The target is an acylphosphatase-1-like protein from Diorhabda, possibly a single domain of it, and the binder is a nanobody. All structures and outcomes here come from model predictions, not from experiments.

Target sequence: MAEKLISVEFEVFGRVQGVLFGRYMMKAAKYLQVRGLITNTHRHSVKGVIEGRSSSIESMKWWLRKQGSPFSYIALTIFTDEKEIDQYTYKSFKVRA

Starting design: QVQLVESGGGLVQAGGSLRLSCAASRRISSKSAVAWFRQAPGKEREFVAKINWRSGSTTYGDSVKGRFTISRDKGKNTVYLQMDSLKPEDTAVYYCAARETTGRFNDPDFYIYWGQGTQVTVSS

Folding the sequences together gives this model.
Amino acid sequence: MAEKLISVEFEVFGRVQGVLFGRYMMKAAKYLQVRGLITNTHRHSVKGVIEGRSSSIESMKWWLRKQGSPFSYIALTIFTDEKEIDQYTYKSFKVRA
Amino acid sequence: QVQLVESGGGLVQAGGSLRLSCAASRRISSKSAVAWFRQAPGKEREFVAKINWRSGSTTYGDSVKGRFTISRDKGKNTVYLQMDSLKPEDTAVYYCAARETTGRFNDPDFYIYWGQGTQVTVSS
């Protein structure tokens, strides 16, 4: 059976701004064929959306909960609005300021 | 590719009402959300209201809650923004935007298709 495509929104709290979090996430997303975006918030967090095959989404979730960028500190990660999608809706993975 | 065209902007006195329309060039997917954003001179684009296409569920920005109502007509492939009790602070260019998945984040970055905008000016 073909693996399902999943969309999920996230927010990661901690020391995650100014530590190249988005750039490292983009590298992981490229490897996992995950699309979407990440942006800074006006608080101590980053937020975004990821789309990918379910196994890739589970790997990306682990990265967002446990790994992050080398100098980051992840205090809490929240996932919301997880759902199956029929096709990718973003063309790539983008880092927004 | 979806094209969005806003209409209904204009000049109105404070306390008045105005109705904006956003027509889409193709049927909007049931999994989409359509939103209104606005941008006043010198300010960042601000979220105004969102409607999830299938469910009709709506979300409003704090500054317009209770005064503005977003709605859709699936048959006409059109989204509306009813703006009541208008204030000078509502003066802005209003943009219609769409994303192909629903979600809780309302930043402009999540929206893929954008209209050209329609000017709303509220005089005191």

Numbering is sequential along each chain, with no antibody scheme applied. The binder sits against the target's strands and neighbouring loops, mostly through CDR3. Its Arg99 and Arg104 form salt bridges with target Glu9 and Glu11 respectively, Asp107 pairs with target Lys47, and Phe110 rests on target Leu37, Gly48 and Val49. From CDR1, Lys31 reaches target Asp86. This is the first working design, and it stays until a variant improves on it.

## Trial 1: G103R

Flag on G103R: possible large loss of predicted affinity. Binder Gly103, in CDR3, only grazes target Glu9 and Asp81. Arginine might seem to suit these acids, yet the variant cannot be placed reliably. The loop may need glycine's small size or backbone freedom.

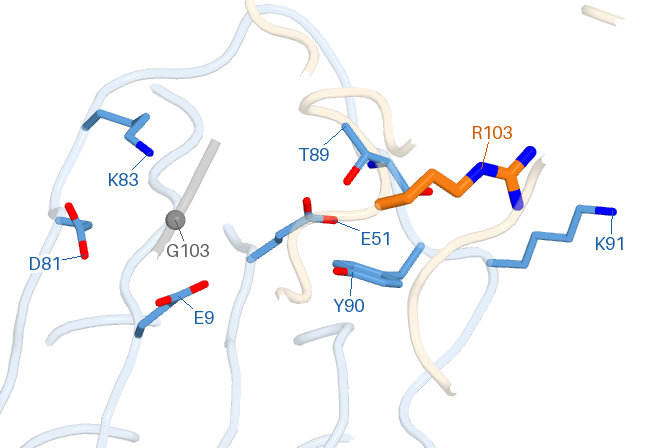
G103R laid onto the earlier pose near target Glu9 and Asp81, with the old side chain gray, the new one orange and target residues blue. In every panel, a dashed line is a polar contact in that particular model; the discussion ignores those that don't recur across predictions.

## Trial 2: R104E/F105L

Relative to the working design, R104E/F105L seems to strongly disfavor complex formation in the model. No dependable pose emerges. Binder Arg104's bridge to target Glu11 gives way to likely repulsion, while Phe105 loses the ring lying against target Glu9 and Lys47. Either edit could be responsible.

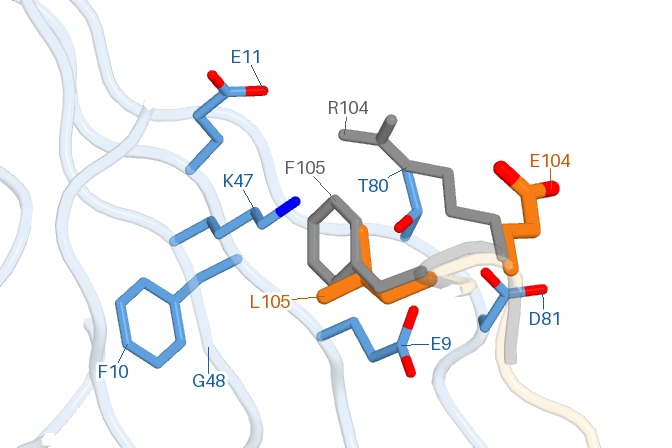
R104E/F105L laid onto the earlier pose, with target Glu9, Glu11 and Lys47.

## Trial 3: D107Y

For D107Y, predicted binding falls far below that of the working design. A bulky, neutral tyrosine cannot reproduce binder Asp107's salt bridge with target Lys47, which may be why the pose becomes uncertain.

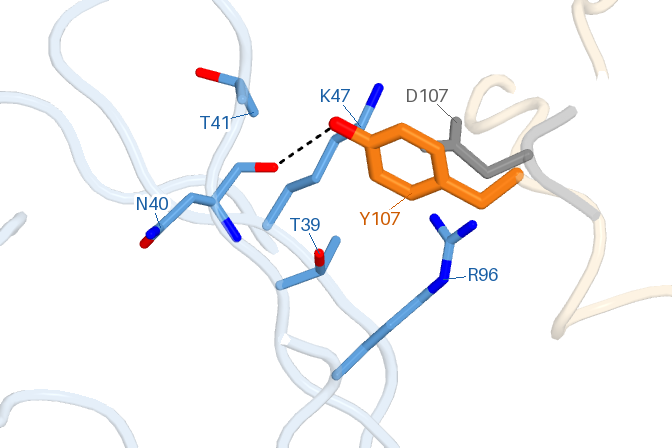
D107Y with target Thr39, Lys47 and Arg96.

## Trial 4: R104T

The R104T variant's predicted affinity decreases sharply, and its placement is unresolved. Threonine could in principle keep binder Arg104's backbone hydrogen bond to target Glu9, but it lacks the reach and charge to pair with Glu11. This single edit suggests that the arginine side chain matters.

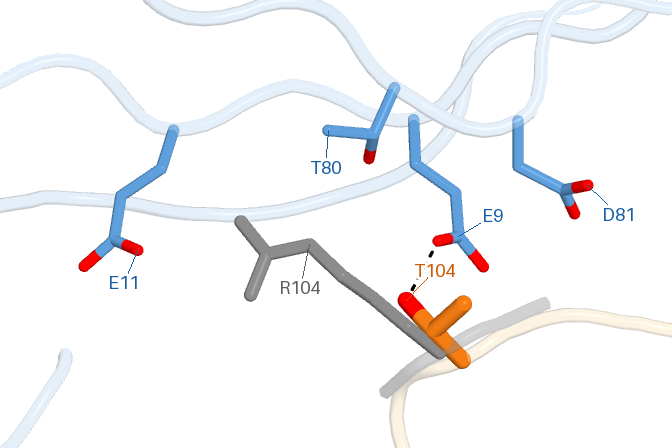
R104T with target Glu9 and Glu11.

## Trial 5: I112M

With I112M in place, the binder is predicted to underperform the working design. Methionine touches target Thr89 and Tyr90 as isoleucine does, but binder Phe110 loses its backbone hydrogen bond to Tyr90. The stiffer, branched isoleucine may steady this end of CDR3.

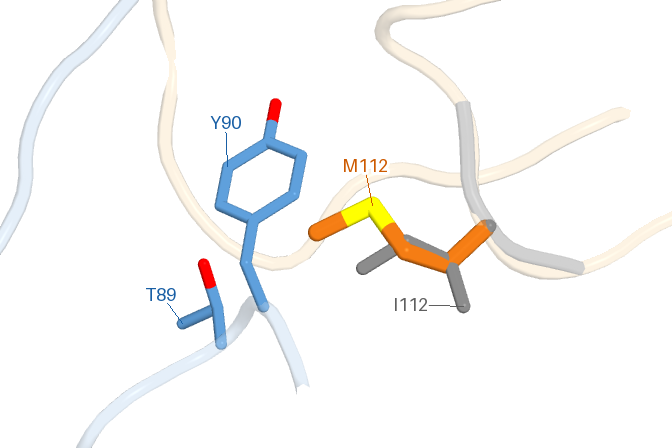
I112M with target Thr89 and Tyr90.

## Trial 6: F110L

Flag on F110L: possible large drop in modelled affinity. Binder Phe110 covers the nonpolar patch of target Leu37, Gly48 and Val49, and with leucine no convincing pose is found. Leucine is also hydrophobic, so the ring's size and flat shape probably count.

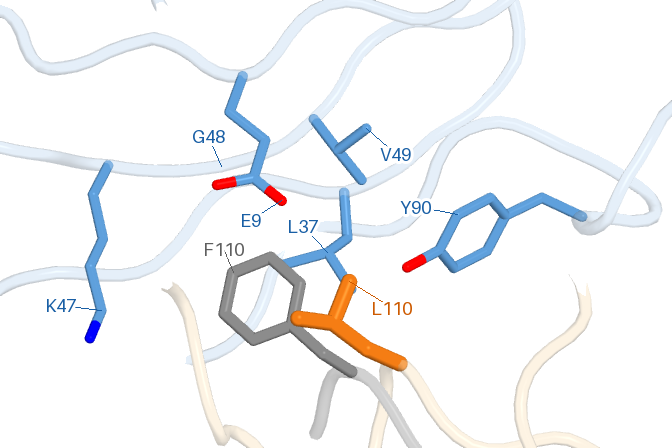
F110L with target Leu37, Gly48, Val49 and Tyr90.

## Trial 7: R54S

Relative to the working design, R54S seems to favor complex formation in the model. The edit removes a long, positive side chain from CDR2, but neither arginine nor serine touches the target consistently, so contacts do not explain the gain. R54S is carried forward.

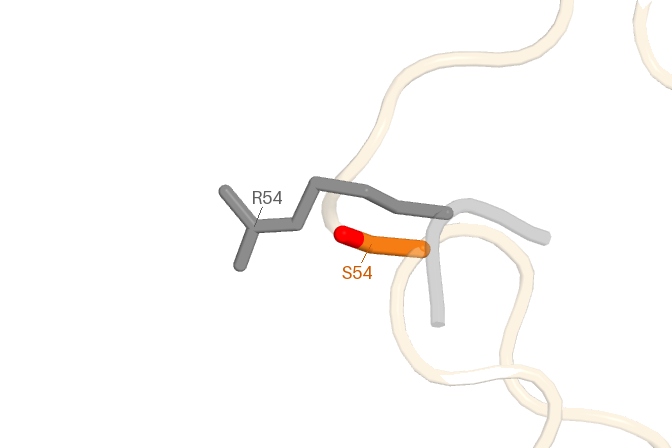
R54S, with no target residue close enough to draw.

## Trial 8: T101Y/T102S

For T101Y/T102S, predicted binding improves on the working design. Binder Thr101 only skims target Ser7, Glu51, Ile85 and Thr89, whereas tyrosine lies against Lys83, Ile85 and Thr89 and hydrogen bonds to the backbone of Asp86. Binder Ser102 keeps the backbone hydrogen bond to target Lys83 but loses threonine's side-chain bond, and the Lys31 bridge to target Asp86 also goes.

The tyrosine's new contacts plausibly outweigh these losses, though the paired edits cannot be credited separately. Both join R54S in the working design.

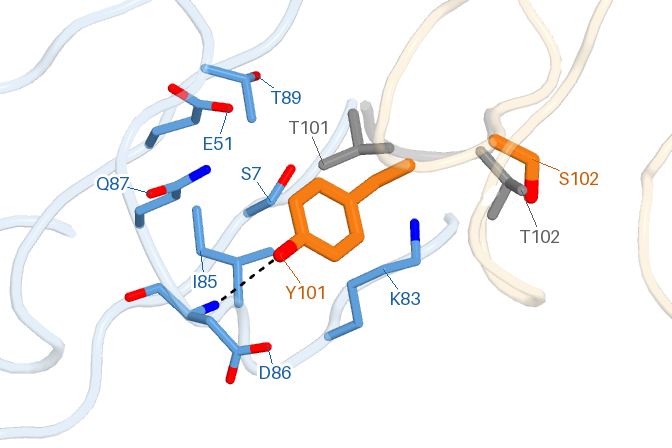
T101Y/T102S with target Lys83, Ile85, Asp86 and Thr89.

## Trial 9: D109I

The D109I variant's predicted affinity decreases. In the working design, binder Asp109 forms a salt bridge with target Arg96, while isoleucine leans on target Leu37 and Thr39 instead. Binder Tyr101 gains a hydrogen bond to the backbone of target Gln87, and Phe105 bonds through its own backbone to target Glu9. These apparently do not repay the lost charge pair and the loss of Phe110's backbone bond to target Tyr90.

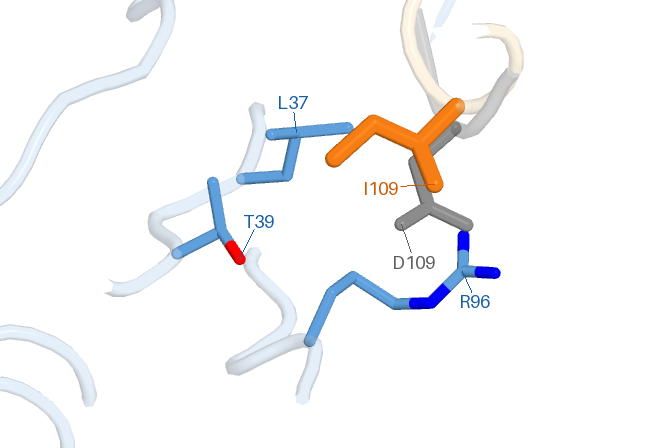
D109I with target Leu37, Thr39 and Arg96.

## Trial 10: F105K/F110Y

With F105K/F110Y in place, the binder is predicted to underperform the working design by far, with no settled pose. Lysine replaces a ring resting on target Glu9, Phe10 and Lys47, bringing a like charge toward Lys47. Tyrosine adds a hydroxyl at the nonpolar patch around target Val49. Either could be costly.

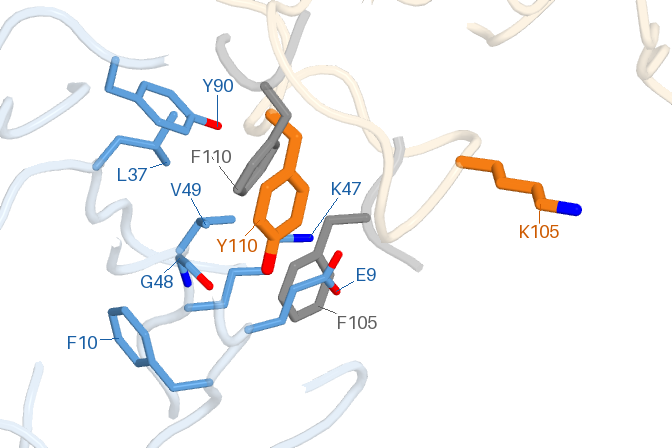
F105K/F110Y with target Phe10, Leu37, Lys47 and Val49.

## Trial 11: Y101I/S102G

Flag on Y101I/S102G: possible steep loss of computed affinity. Isoleucine lacks the binder tyrosine's ring and its means of bonding to target Asp86. Glycine may loosen the backbone that binds target Lys83. The pose is too uncertain to tell these effects apart.

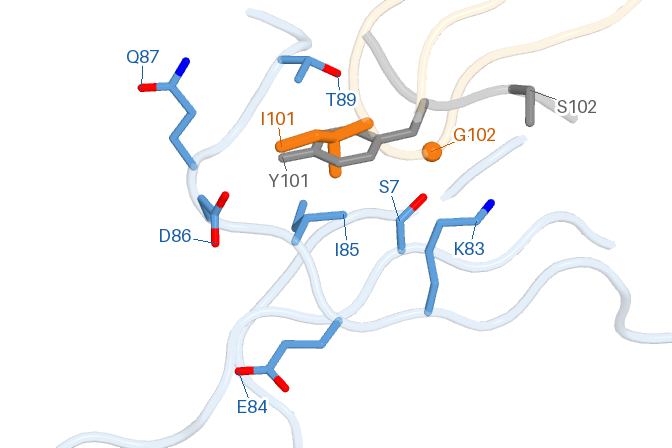
Y101I/S102G laid onto the earlier pose, with target Lys83, Ile85 and Asp86.

## Trial 12: G103N/I112V

Relative to the working design, G103N/I112V seems to strongly disfavor the modelled complex, leaving no reliable placement. Valine shortens the binder side chain touching target Tyr90. Asparagine, like arginine earlier, may crowd or strain the loop at Gly103, although this pair does not isolate that effect.

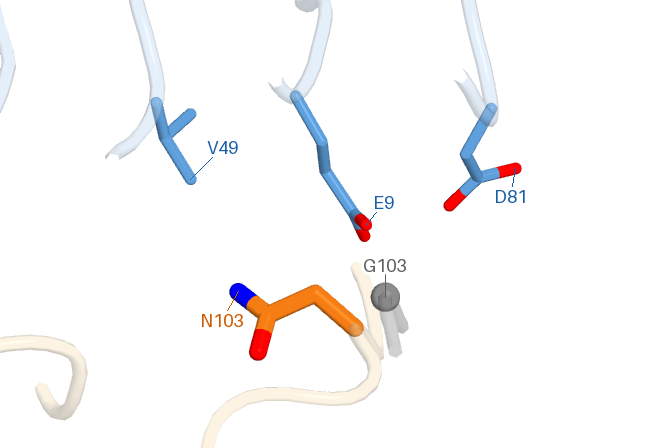
G103N, one edit of the pair, with target Glu9, Val49 and Asp81.

## Trial 13: Y101F/D107E

For Y101F/D107E, predicted binding is far weaker than for the working design. Both edits are conservative, yet the pose becomes doubtful. Phenylalanine drops the hydroxyl that reaches target Asp86, and glutamate keeps the charge facing target Lys47 but on a longer arm. Their shares of the loss are unknown.

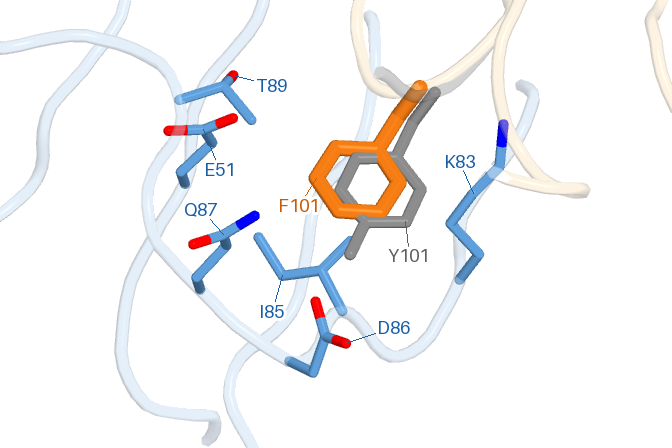
Y101F, one edit of the pair, with target Lys83, Ile85 and Asp86.

## Trial 14: E100W

The E100W variant's predicted affinity decreases greatly. Tryptophan keeps binder Glu100's contact with target Thr89 and adds Gln87. Binder Tyr101, Phe105 and Phe110 newly touch target Val49, Gly48 and Thr39 respectively. However, Arg99 loses its bridge to target Glu9, and Tyr101 loses both target Ile85 and the bond to Asp86. The bulky ring appears to shift CDR3, trading specific interactions for less useful packing.

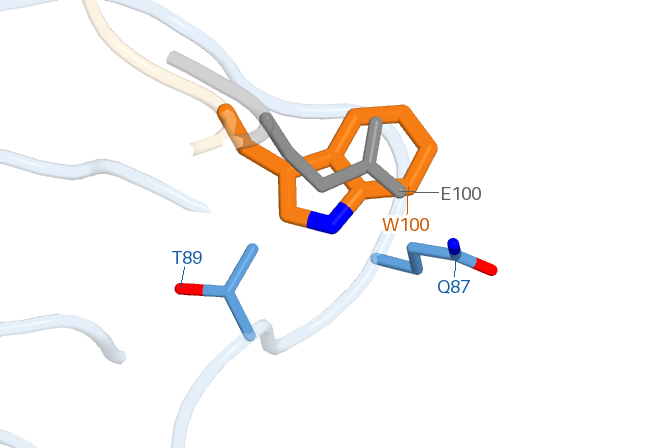
E100W with target Gln87 and Thr89.

## Trial 15: R104Y/F110L

With R104Y/F110L in place, the binder is expected to trail the working design badly, and its position is unclear. Tyrosine gives up the salt bridge to target Glu11, and leucine covers less of the Leu37 patch. F110L was already very costly alone, so little can be concluded about the tyrosine.

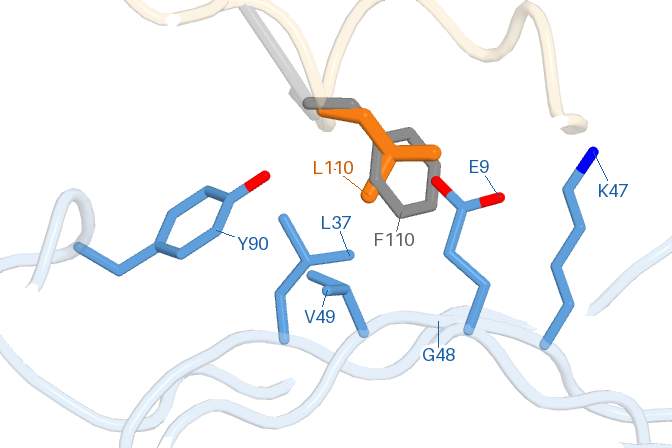
F110L, one edit of the pair, with target Leu37, Gly48 and Val49.

## Trial 16: Y101F

Flag on Y101F: possible large loss of predicted affinity. The binder's ring still lies against target Lys83, Ile85 and Thr89, but the hydrogen bond to the Asp86 backbone is gone. Only the hydroxyl differs, so that bond is probably central to the tyrosine's value. This edit could by itself account for trial 13.

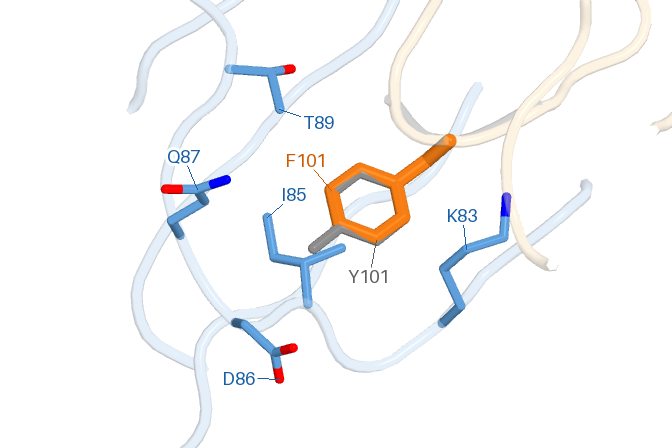
Y101F with target Lys83, Ile85, Asp86 and Thr89.

## Trial 17: R104G/F105I

Relative to the working design, R104G/F105I seems to strongly disfavor complex formation in the prediction. No trustworthy pose remains. Glycine removes the binder's partner for target Glu11, and isoleucine replaces the flat ring against target Phe10 and Lys47. Both plausibly contribute.

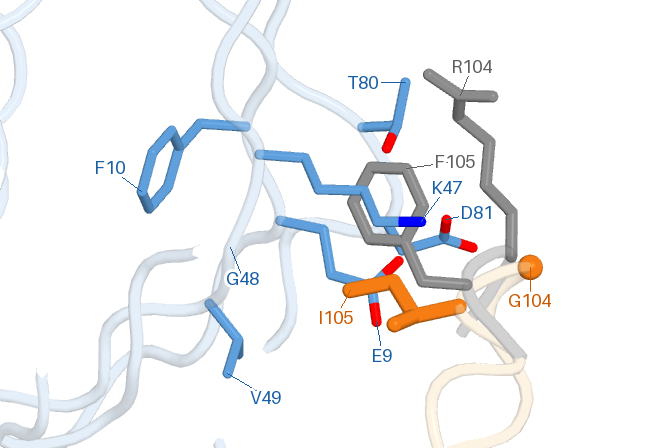
R104G/F105I laid onto the earlier pose, with target Glu9, Phe10 and Lys47.

## Trial 18: R104N

For R104N, predicted binding drops far below that of the working design, with the pose undetermined. Asparagine removes a positive charge lying close to target Arg43, but also forfeits the salt bridge with Glu11. Every replacement of binder Arg104 lacks that charge, so the bridge appears to be worth the nearby repulsion.

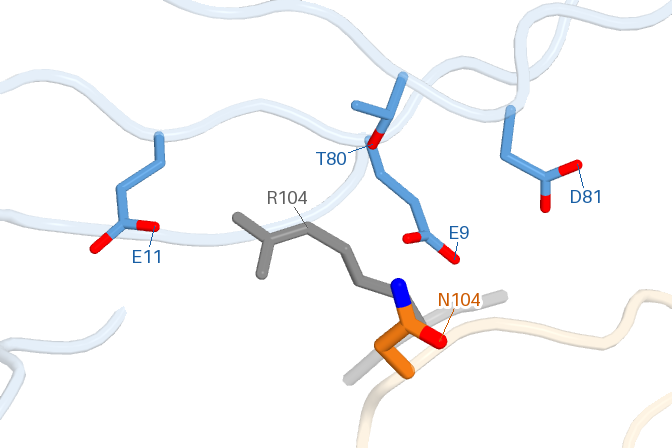
R104N with target Glu9 and Glu11.

## Final design

The best design overall carries R54S/T101Y/T102S. It is predicted to bind far better than the starting design, and its modelled interface is moderately confident.

Final sequence: QVQLVESGGGLVQAGGSLRLSCAASRRISSKSAVAWFRQAPGKEREFVAKINWSSGSTTYGDSVKGRFTISRDKGKNTVYLQMDSLKPEDTAVYYCAAREYSGRFNDPDFYIYWGQGTQVTVSS

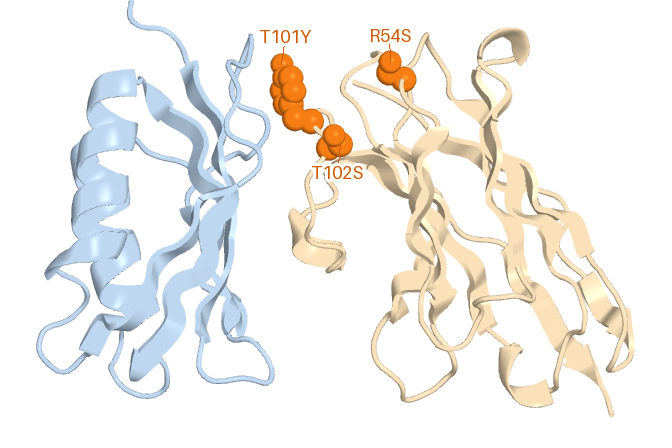
The whole final complex, with the target pale blue, the binder pale orange and side chains that differ from the start as orange spheres.

## What this target wants

The predictions favor a CDR3 that matches the target's charges: Arg104 for target Glu11, Asp107 for Lys47 and Asp109 for Arg96. Binder Arg99 also pairs with target Glu9, though it is never edited.

They also favor well-placed rings. Binder position 110 prefers phenylalanine over leucine on target Leu37, Gly48 and Val49. Position 101 wants tyrosine, with its ring on target Lys83, Ile85 and Thr89 and its hydroxyl bonded to the Asp86 backbone. Phe105 looks worth keeping, but it is only ever changed alongside another residue.

Around these anchors, the models prefer glycine at binder position 103 and isoleucine at 112. Serine is accepted at 102 and favored at 54, the latter for reasons the contacts do not reveal. The changes to avoid are added bulk at 100 or 103, removal of the paired charges or the Tyr101 hydroxyl, and edits that disturb Phe110's backbone bond to target Tyr90.